# Designing a minibinder for a bacterial transcriptional regulator

The target is a bacterial transcriptional regulator, or possibly one domain of it: MDATHRRFASECFNAAWDLLAKRDRTPEEVDEMIDLAHASRWHWTQTKECTPSNLAVGAWQLSRVYAVAGRQDDALHHGQVSLRLCRDNDLSAFHEGYAYEALARAASDPDRGRYLAIAHDLASRVEDEESREALLADLATV

The starting binder has 64 residues: QGRQKRILDELEENNNAEGFRILLIRYLFLREMGIMDDEDEEDYKLLLKRMRKFFEEQAKKKEQ

Backbone model:
């Protein structure tokens, strides 16, 4: 039971990512992407070995899929969930930086500008070069 | 190995910089979540190699 939930959490996350990586998506693919992201998060909640990182990244994925779908309020909500998880569990600057990236992508000014500034500061504290460059590149698209 | 190579070939052919970045982030998050297996590690290494080449060539074009 637990191993099955962990497996589906991972598979749904990866399947959602396959759709997220496409340049263009049909409305049906957008709906499927959202469904997969929700399924992934739900399966995490059913596994005993769920970590705060699992949930924070899952919330980030939900924020991004909703942003891609043009569902700004839902994207903001899930970005806020991701940030709360990051802060409550002292997750890395990489996690928290991406939570603020999600908030910035979902928000309007002046909140967008404030979130971007915080995300850039967090990016400067990410030790892993690839992780830091990935976050900076994403921030440049907000 | 064939699937990853085909994905990367398509990204290059379509000049899809965003696709490269989204794929990179996938592996970074898999690592953070603790669900990155040996095949993912090899796919990640190939991605980094191809991505560095792709963005290096993009930078040369913008300098023209």

All structures and binding outcomes here are computed predictions, with no measurements behind them.

The first design makes the mutation N14T in the starting binder, which serves as the reference until something outperforms it. For binding to the target, N14T is predicted to be inconsequential. The binder's N14, in helix 1, forms a backbone hydrogen bond with target R23, while the threonine has no lasting partner. That bond appears dispensable, and the reference stays as it is.

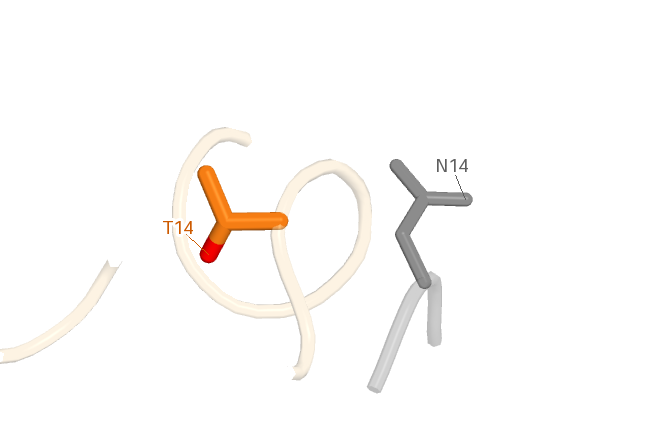
Binder mutation N14T, with the old binder overlaid on the new pose, the old side chain gray and the new one orange; target residues, blue in close-ups, are too distant to appear. Here and below, any dashes link polar atoms that lie close in one sampled model; the discussion ignores those that don't recur across predictions.

I7L, also in helix 1, is expected to make the binder neither tighter nor looser than the reference. The leucine rests against target D18, whereas the isoleucine has no regular contact with the target. A nonpolar group presumably gains little from meeting a charged aspartate, and the mutation is not kept.

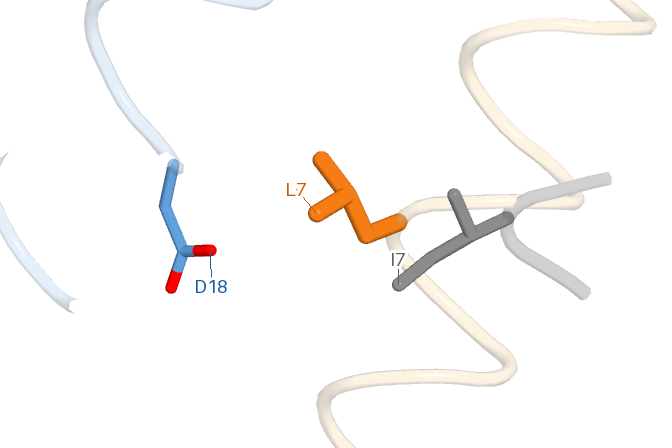
Binder mutation I7L beside target D18.

The G19M variant, altered in helix 2, is predicted to bind about as well as the reference. Glycine only grazes target A21, and methionine does the same despite its much greater size. The added side chain seems to find nothing to fill, so glycine stays.

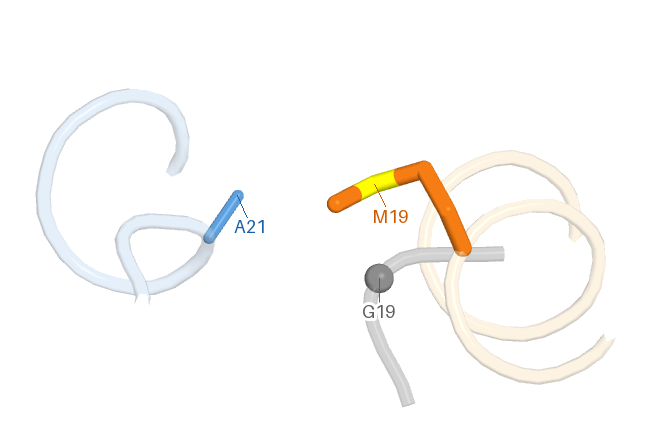
Binder mutation G19M with target A21.

I25T in helix 2 produces tighter predicted binding than the reference. Isoleucine lies against the target's aromatic W17 and Y98, and the smaller threonine retains only W17. Nearby, binder F29 picks up target F13, while binder L28 loses target F94. Trimming the side chain may let the helix settle differently, and a hydroxyl may suit a spot near target Y98 and D138, although it forms no steady hydrogen bond in this model. The I25T design becomes the reference.

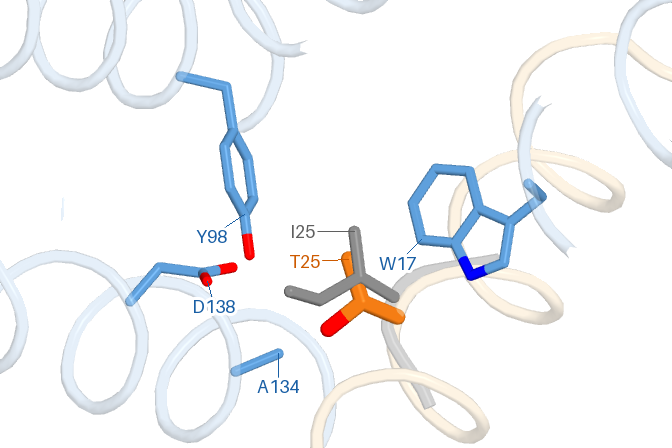
Binder mutation I25T among target W17, Y98, A134 and D138.

With N16F, in the loop before helix 2, predicted affinity is compromised. The asparagine hydrogen-bonds to target R23, whereas the phenylalanine finds no stable place on the target. Binder F29 also loses its contact with target F13. Trading a polar interaction for an unused hydrophobic ring is a plausible cause, and the mutation is dropped.

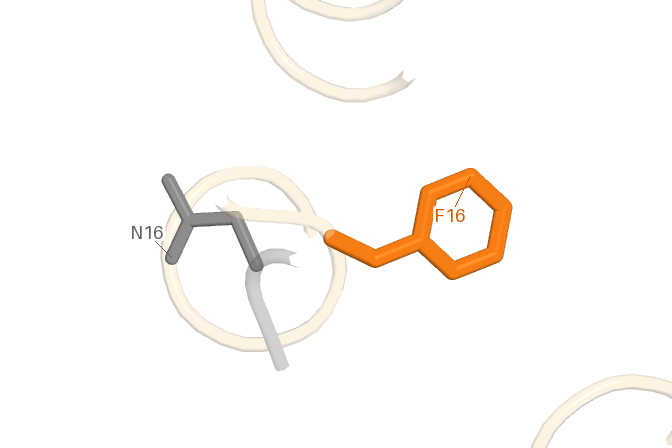
Binder mutation N16F, with the old binder overlaid on the new pose and no target residue near enough to draw.

R52L, in helix 3, is expected to have no real consequence for binding. Neither arginine nor leucine engages the target from here. Some contacts come and go elsewhere, apparently to no net effect, and the reference is unchanged.

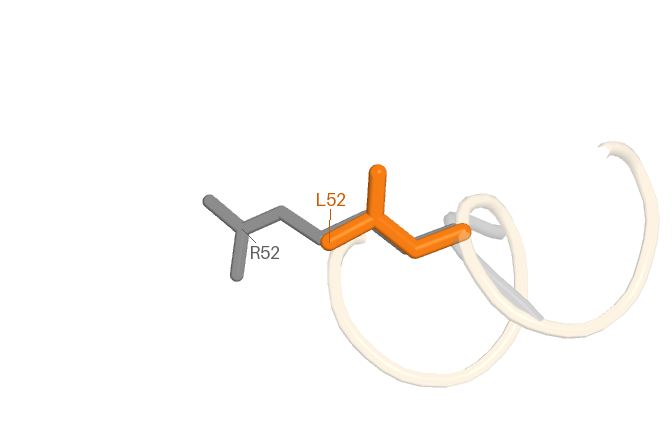
Binder mutation R52L, with the old binder superimposed on the new pose and no target residue in range.

R26K, in helix 2, is predicted to leave the binder about as tight as the reference. Arginine lies along target W17, hydrogen-bonds to target N14 and forms a salt bridge with target D18. Lysine gives up the hydrogen bond but still touches that asparagine and preserves the other interactions. A long chain with a positive tip seems to be enough, though with nothing gained, arginine stays.

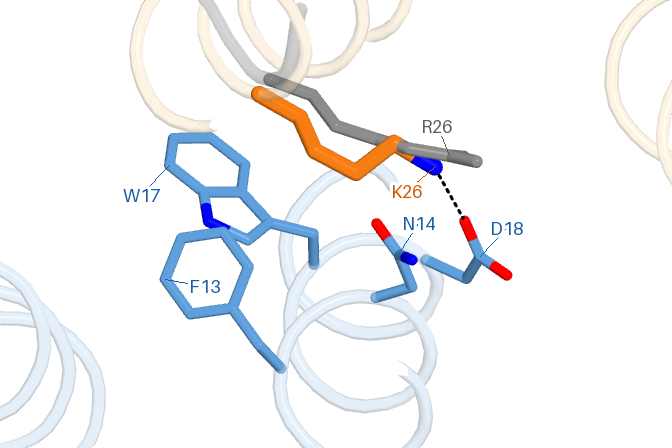
Binder mutation R26K with target F13, N14, W17 and D18.

The M33N variant, changed at the end of helix 2, is predicted to bind worse than the reference. Methionine nestles among target F13, N54 and V57. The shorter, polar asparagine makes hydrogen bonds to target S53 and N54 and still meets V57, but it no longer reaches F13. The new bonds apparently cannot repay the lost hydrophobic contact, perhaps because polar groups must shed water to form them. Methionine is retained.

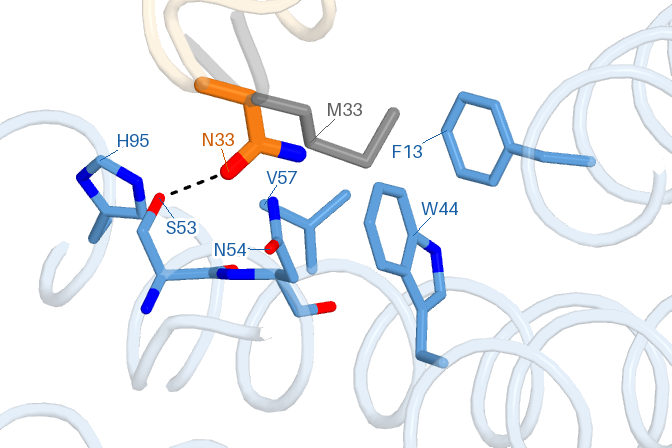
Binder mutation M33N among target F13, W44, S53, N54, V57 and H95.

R21L in helix 2 produces predicted binding equivalent to the reference. Arginine only brushes target A137, while leucine sits firmly against it. Leucine is a reasonable chemical match for alanine's methyl group, but this contact alone seems too little to matter, and the mutation is not carried forward.

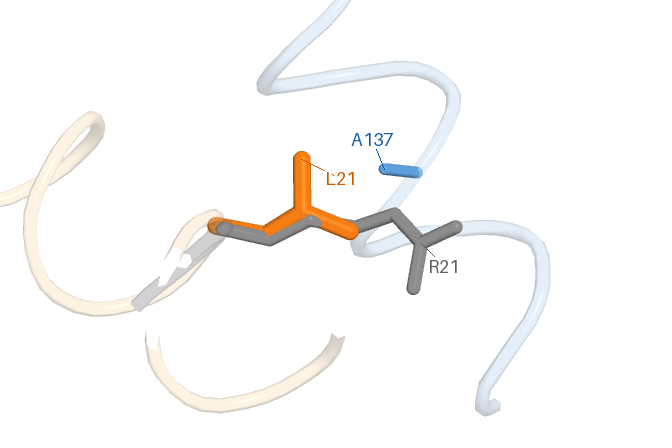
Binder mutation R21L beside target A137.

The next design tries N14T again, now in the binder carrying I25T, and predicted affinity is unaltered. In this reference the binder's N14 only skims target R23, and threonine again has no steady partner. There seems to be little to lose at this position, and the reference stands.

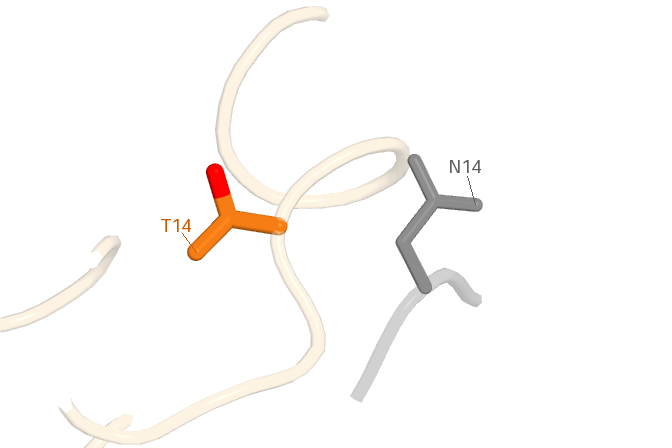
Binder mutation N14T, with the old binder laid over the new pose and no target residue close enough to show.

I22L, in helix 2, is predicted to be beneficial for binding. Both isomers contact target W17 and A21. With leucine, a backbone hydrogen bond to target W17 disappears, and binder L28 regains target F94. Leucine branches farther from the backbone and generally suits helices better, which may help seat this one, though the contacts alone do not settle the cause. The reference now carries I22L+I25T.

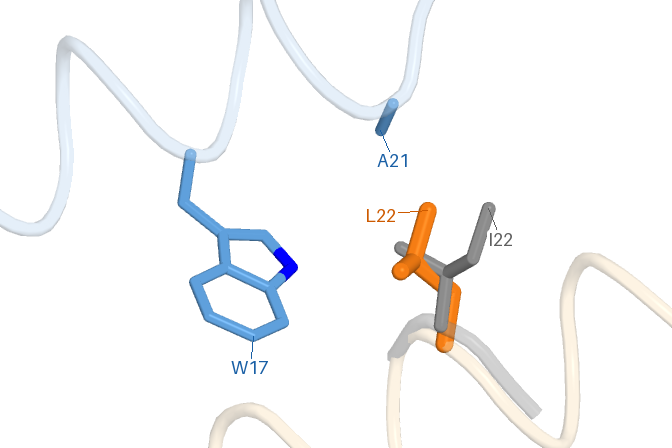
Binder mutation I22L with target W17 and A21.

L24I, the opposite swap on the same helix, is expected to make a looser binder than the reference. Leucine rests on target A134, and isoleucine fails to hold that contact. The salt bridge between binder R31 and target D128 also goes. Since the isomers are equal in size and similarly hydrophobic, shape is the probable explanation. Leucine stays.

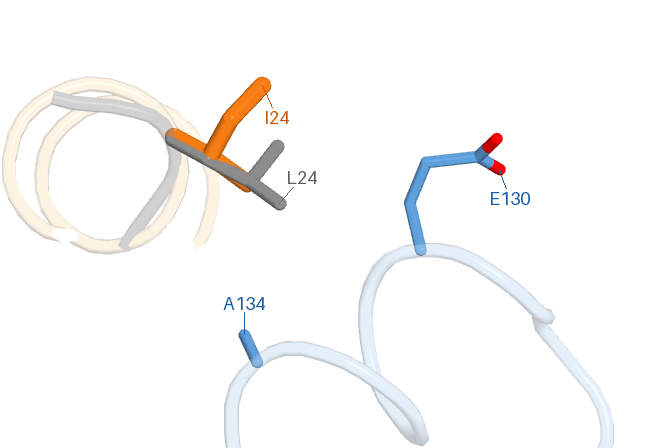
Binder mutation L24I with target E130 and A134.

The R26L variant is predicted to bind the target less well than the reference. Leucine makes contact with target F13, N14 and W17, but it cannot reproduce arginine's hydrogen bonds to target N14 or its salt bridge to D18. New salt bridges from binder R3 and E10 to target D18 and K22, respectively, do not appear to compensate. Given that lysine is tolerated here, the result suggests that the positive charge matters. The mutation is discarded.

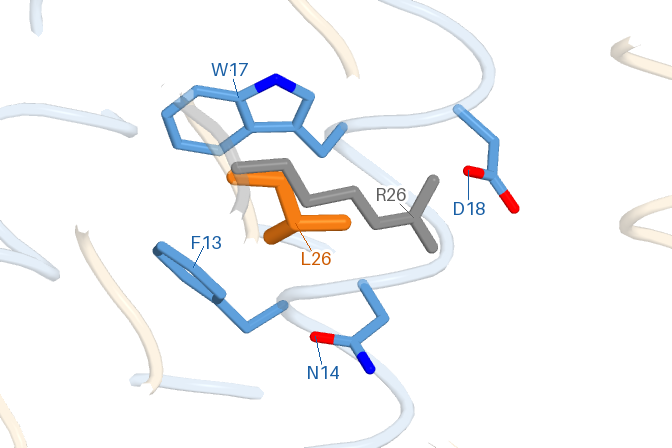
Binder mutation R26L with target F13, N14, W17 and D18.

N15E, in the loop after helix 1, gives computed binding on a par with the reference. Neither residue holds on to the target, so the added negative charge has no evident partner. The design is set aside.

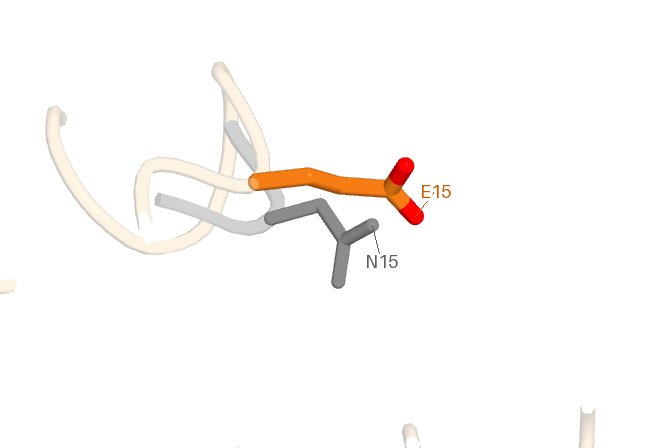
Binder mutation N15E, with no target residue near enough to draw.

For D9E, in helix 1, modelled affinity is unchanged. The mutation lengthens the side chain by a methylene group and preserves its charge. Neither version engages the target, the other contacts stay the same, and aspartate remains.

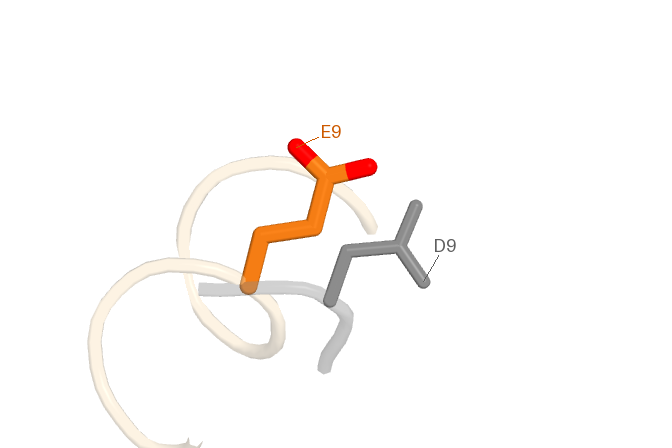
Binder mutation D9E, with no target residue within drawing range.

R21M, in helix 2, is predicted to benefit binding. Methionine settles against target A137, which arginine scarcely reaches, and binder T25 gains hydrogen bonds to target Y98 and D138. Leucine at position 21 also meets A137 without any benefit, so that contact is probably not the whole story. The flexible methionine may allow a pose that satisfies the threonine's hydroxyl, although the comparison is imperfect because the R21L design lacks I22L. R21M joins the reference.

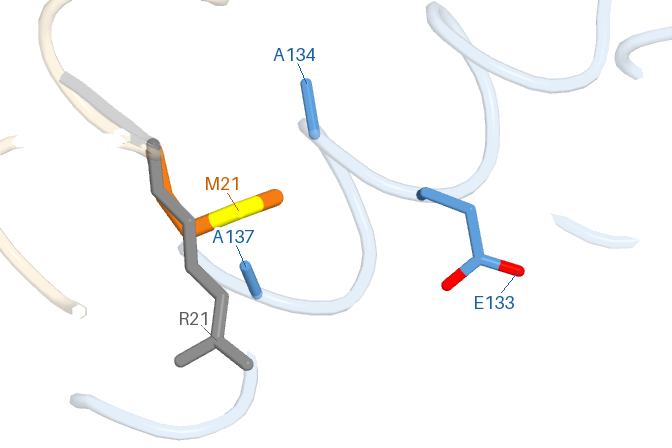
Binder mutation R21M with target E133, A134 and A137.

K62A, near the end of helix 3, is expected to make the binder no tighter and no looser than the reference. Neither lysine nor alanine interacts steadily with the target, which fits the lack of effect. The mutation is not adopted.

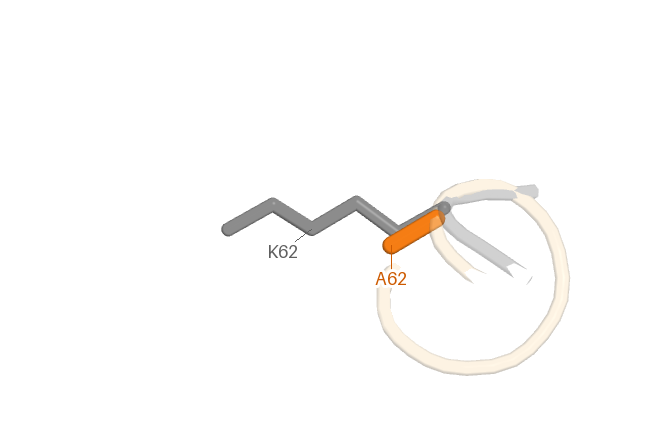
Binder mutation K62A, with no target residue close enough to appear.

The L24H variant, changed in helix 2, is predicted to bind far worse than the reference. Histidine loses leucine's contact with target A134 and instead leans on target E130, forming a hydrogen bond to it. As with L24I, leaving A134 goes with weaker predicted binding, and putting a rigid, polar ring in place of a nonpolar side chain may explain the larger penalty. Leucine is kept.

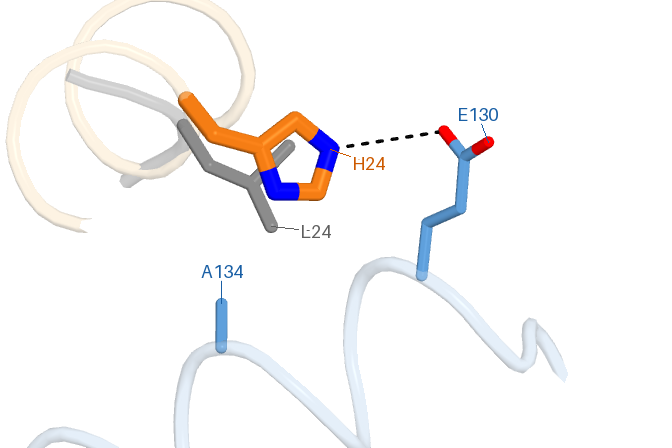
Binder mutation L24H with target E130 and A134.

The best design overall is R21M+I22L+I25T. It is predicted to bind far better than the starting binder, and its interface is modelled with confidence.

Its sequence is: QGRQKRILDELEENNNAEGFMLLLTRYLFLREMGIMDDEDEEDYKLLLKRMRKFFEEQAKKKEQ

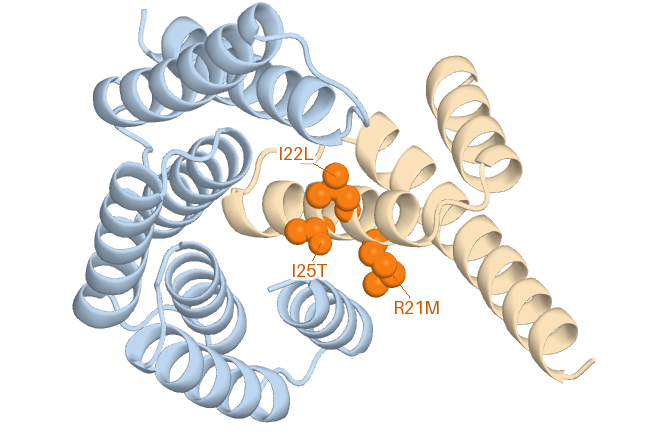
The whole final complex, with the target pale blue, the binder pale orange and the side chains that differ from the start shown as orange spheres.

Against this target, the predictions favor an interface carried by binder helix 2 and the loop after it, built mostly from nonpolar side chains of particular shapes. They prefer methionine at 21 against target A137, leucine at 22 against target W17, L20 and A21, leucine at 24 against target A134, and methionine at 33 reaching target F13 and V57. Binder F29 sits in a largely aromatic patch of target F13, W17, V57, W60, F94 and Y98, with binder L28, L30, E32, G34 and I35 extending the interface. F29 and these neighbors are never mutated, so their roles rest on modelled contacts alone.

Polar groups are favored in specific places. Position 25 does better with a small threonine than with isoleucine, and in the best design it hydrogen-bonds to target Y98 and D138. Position 26 suits arginine or lysine, lying along target W17 and pairing with D18.

The predictions argue against isoleucine and especially histidine at binder position 24, leucine in place of the positive charge at 26, asparagine at 33 and phenylalanine at 16. The substitutions tried in helices 1 and 3 and at positions 15 and 19 make little difference. Along helix 2, the predictions favor preserving a well-fitted hydrophobic contact over exchanging it for a new hydrogen bond.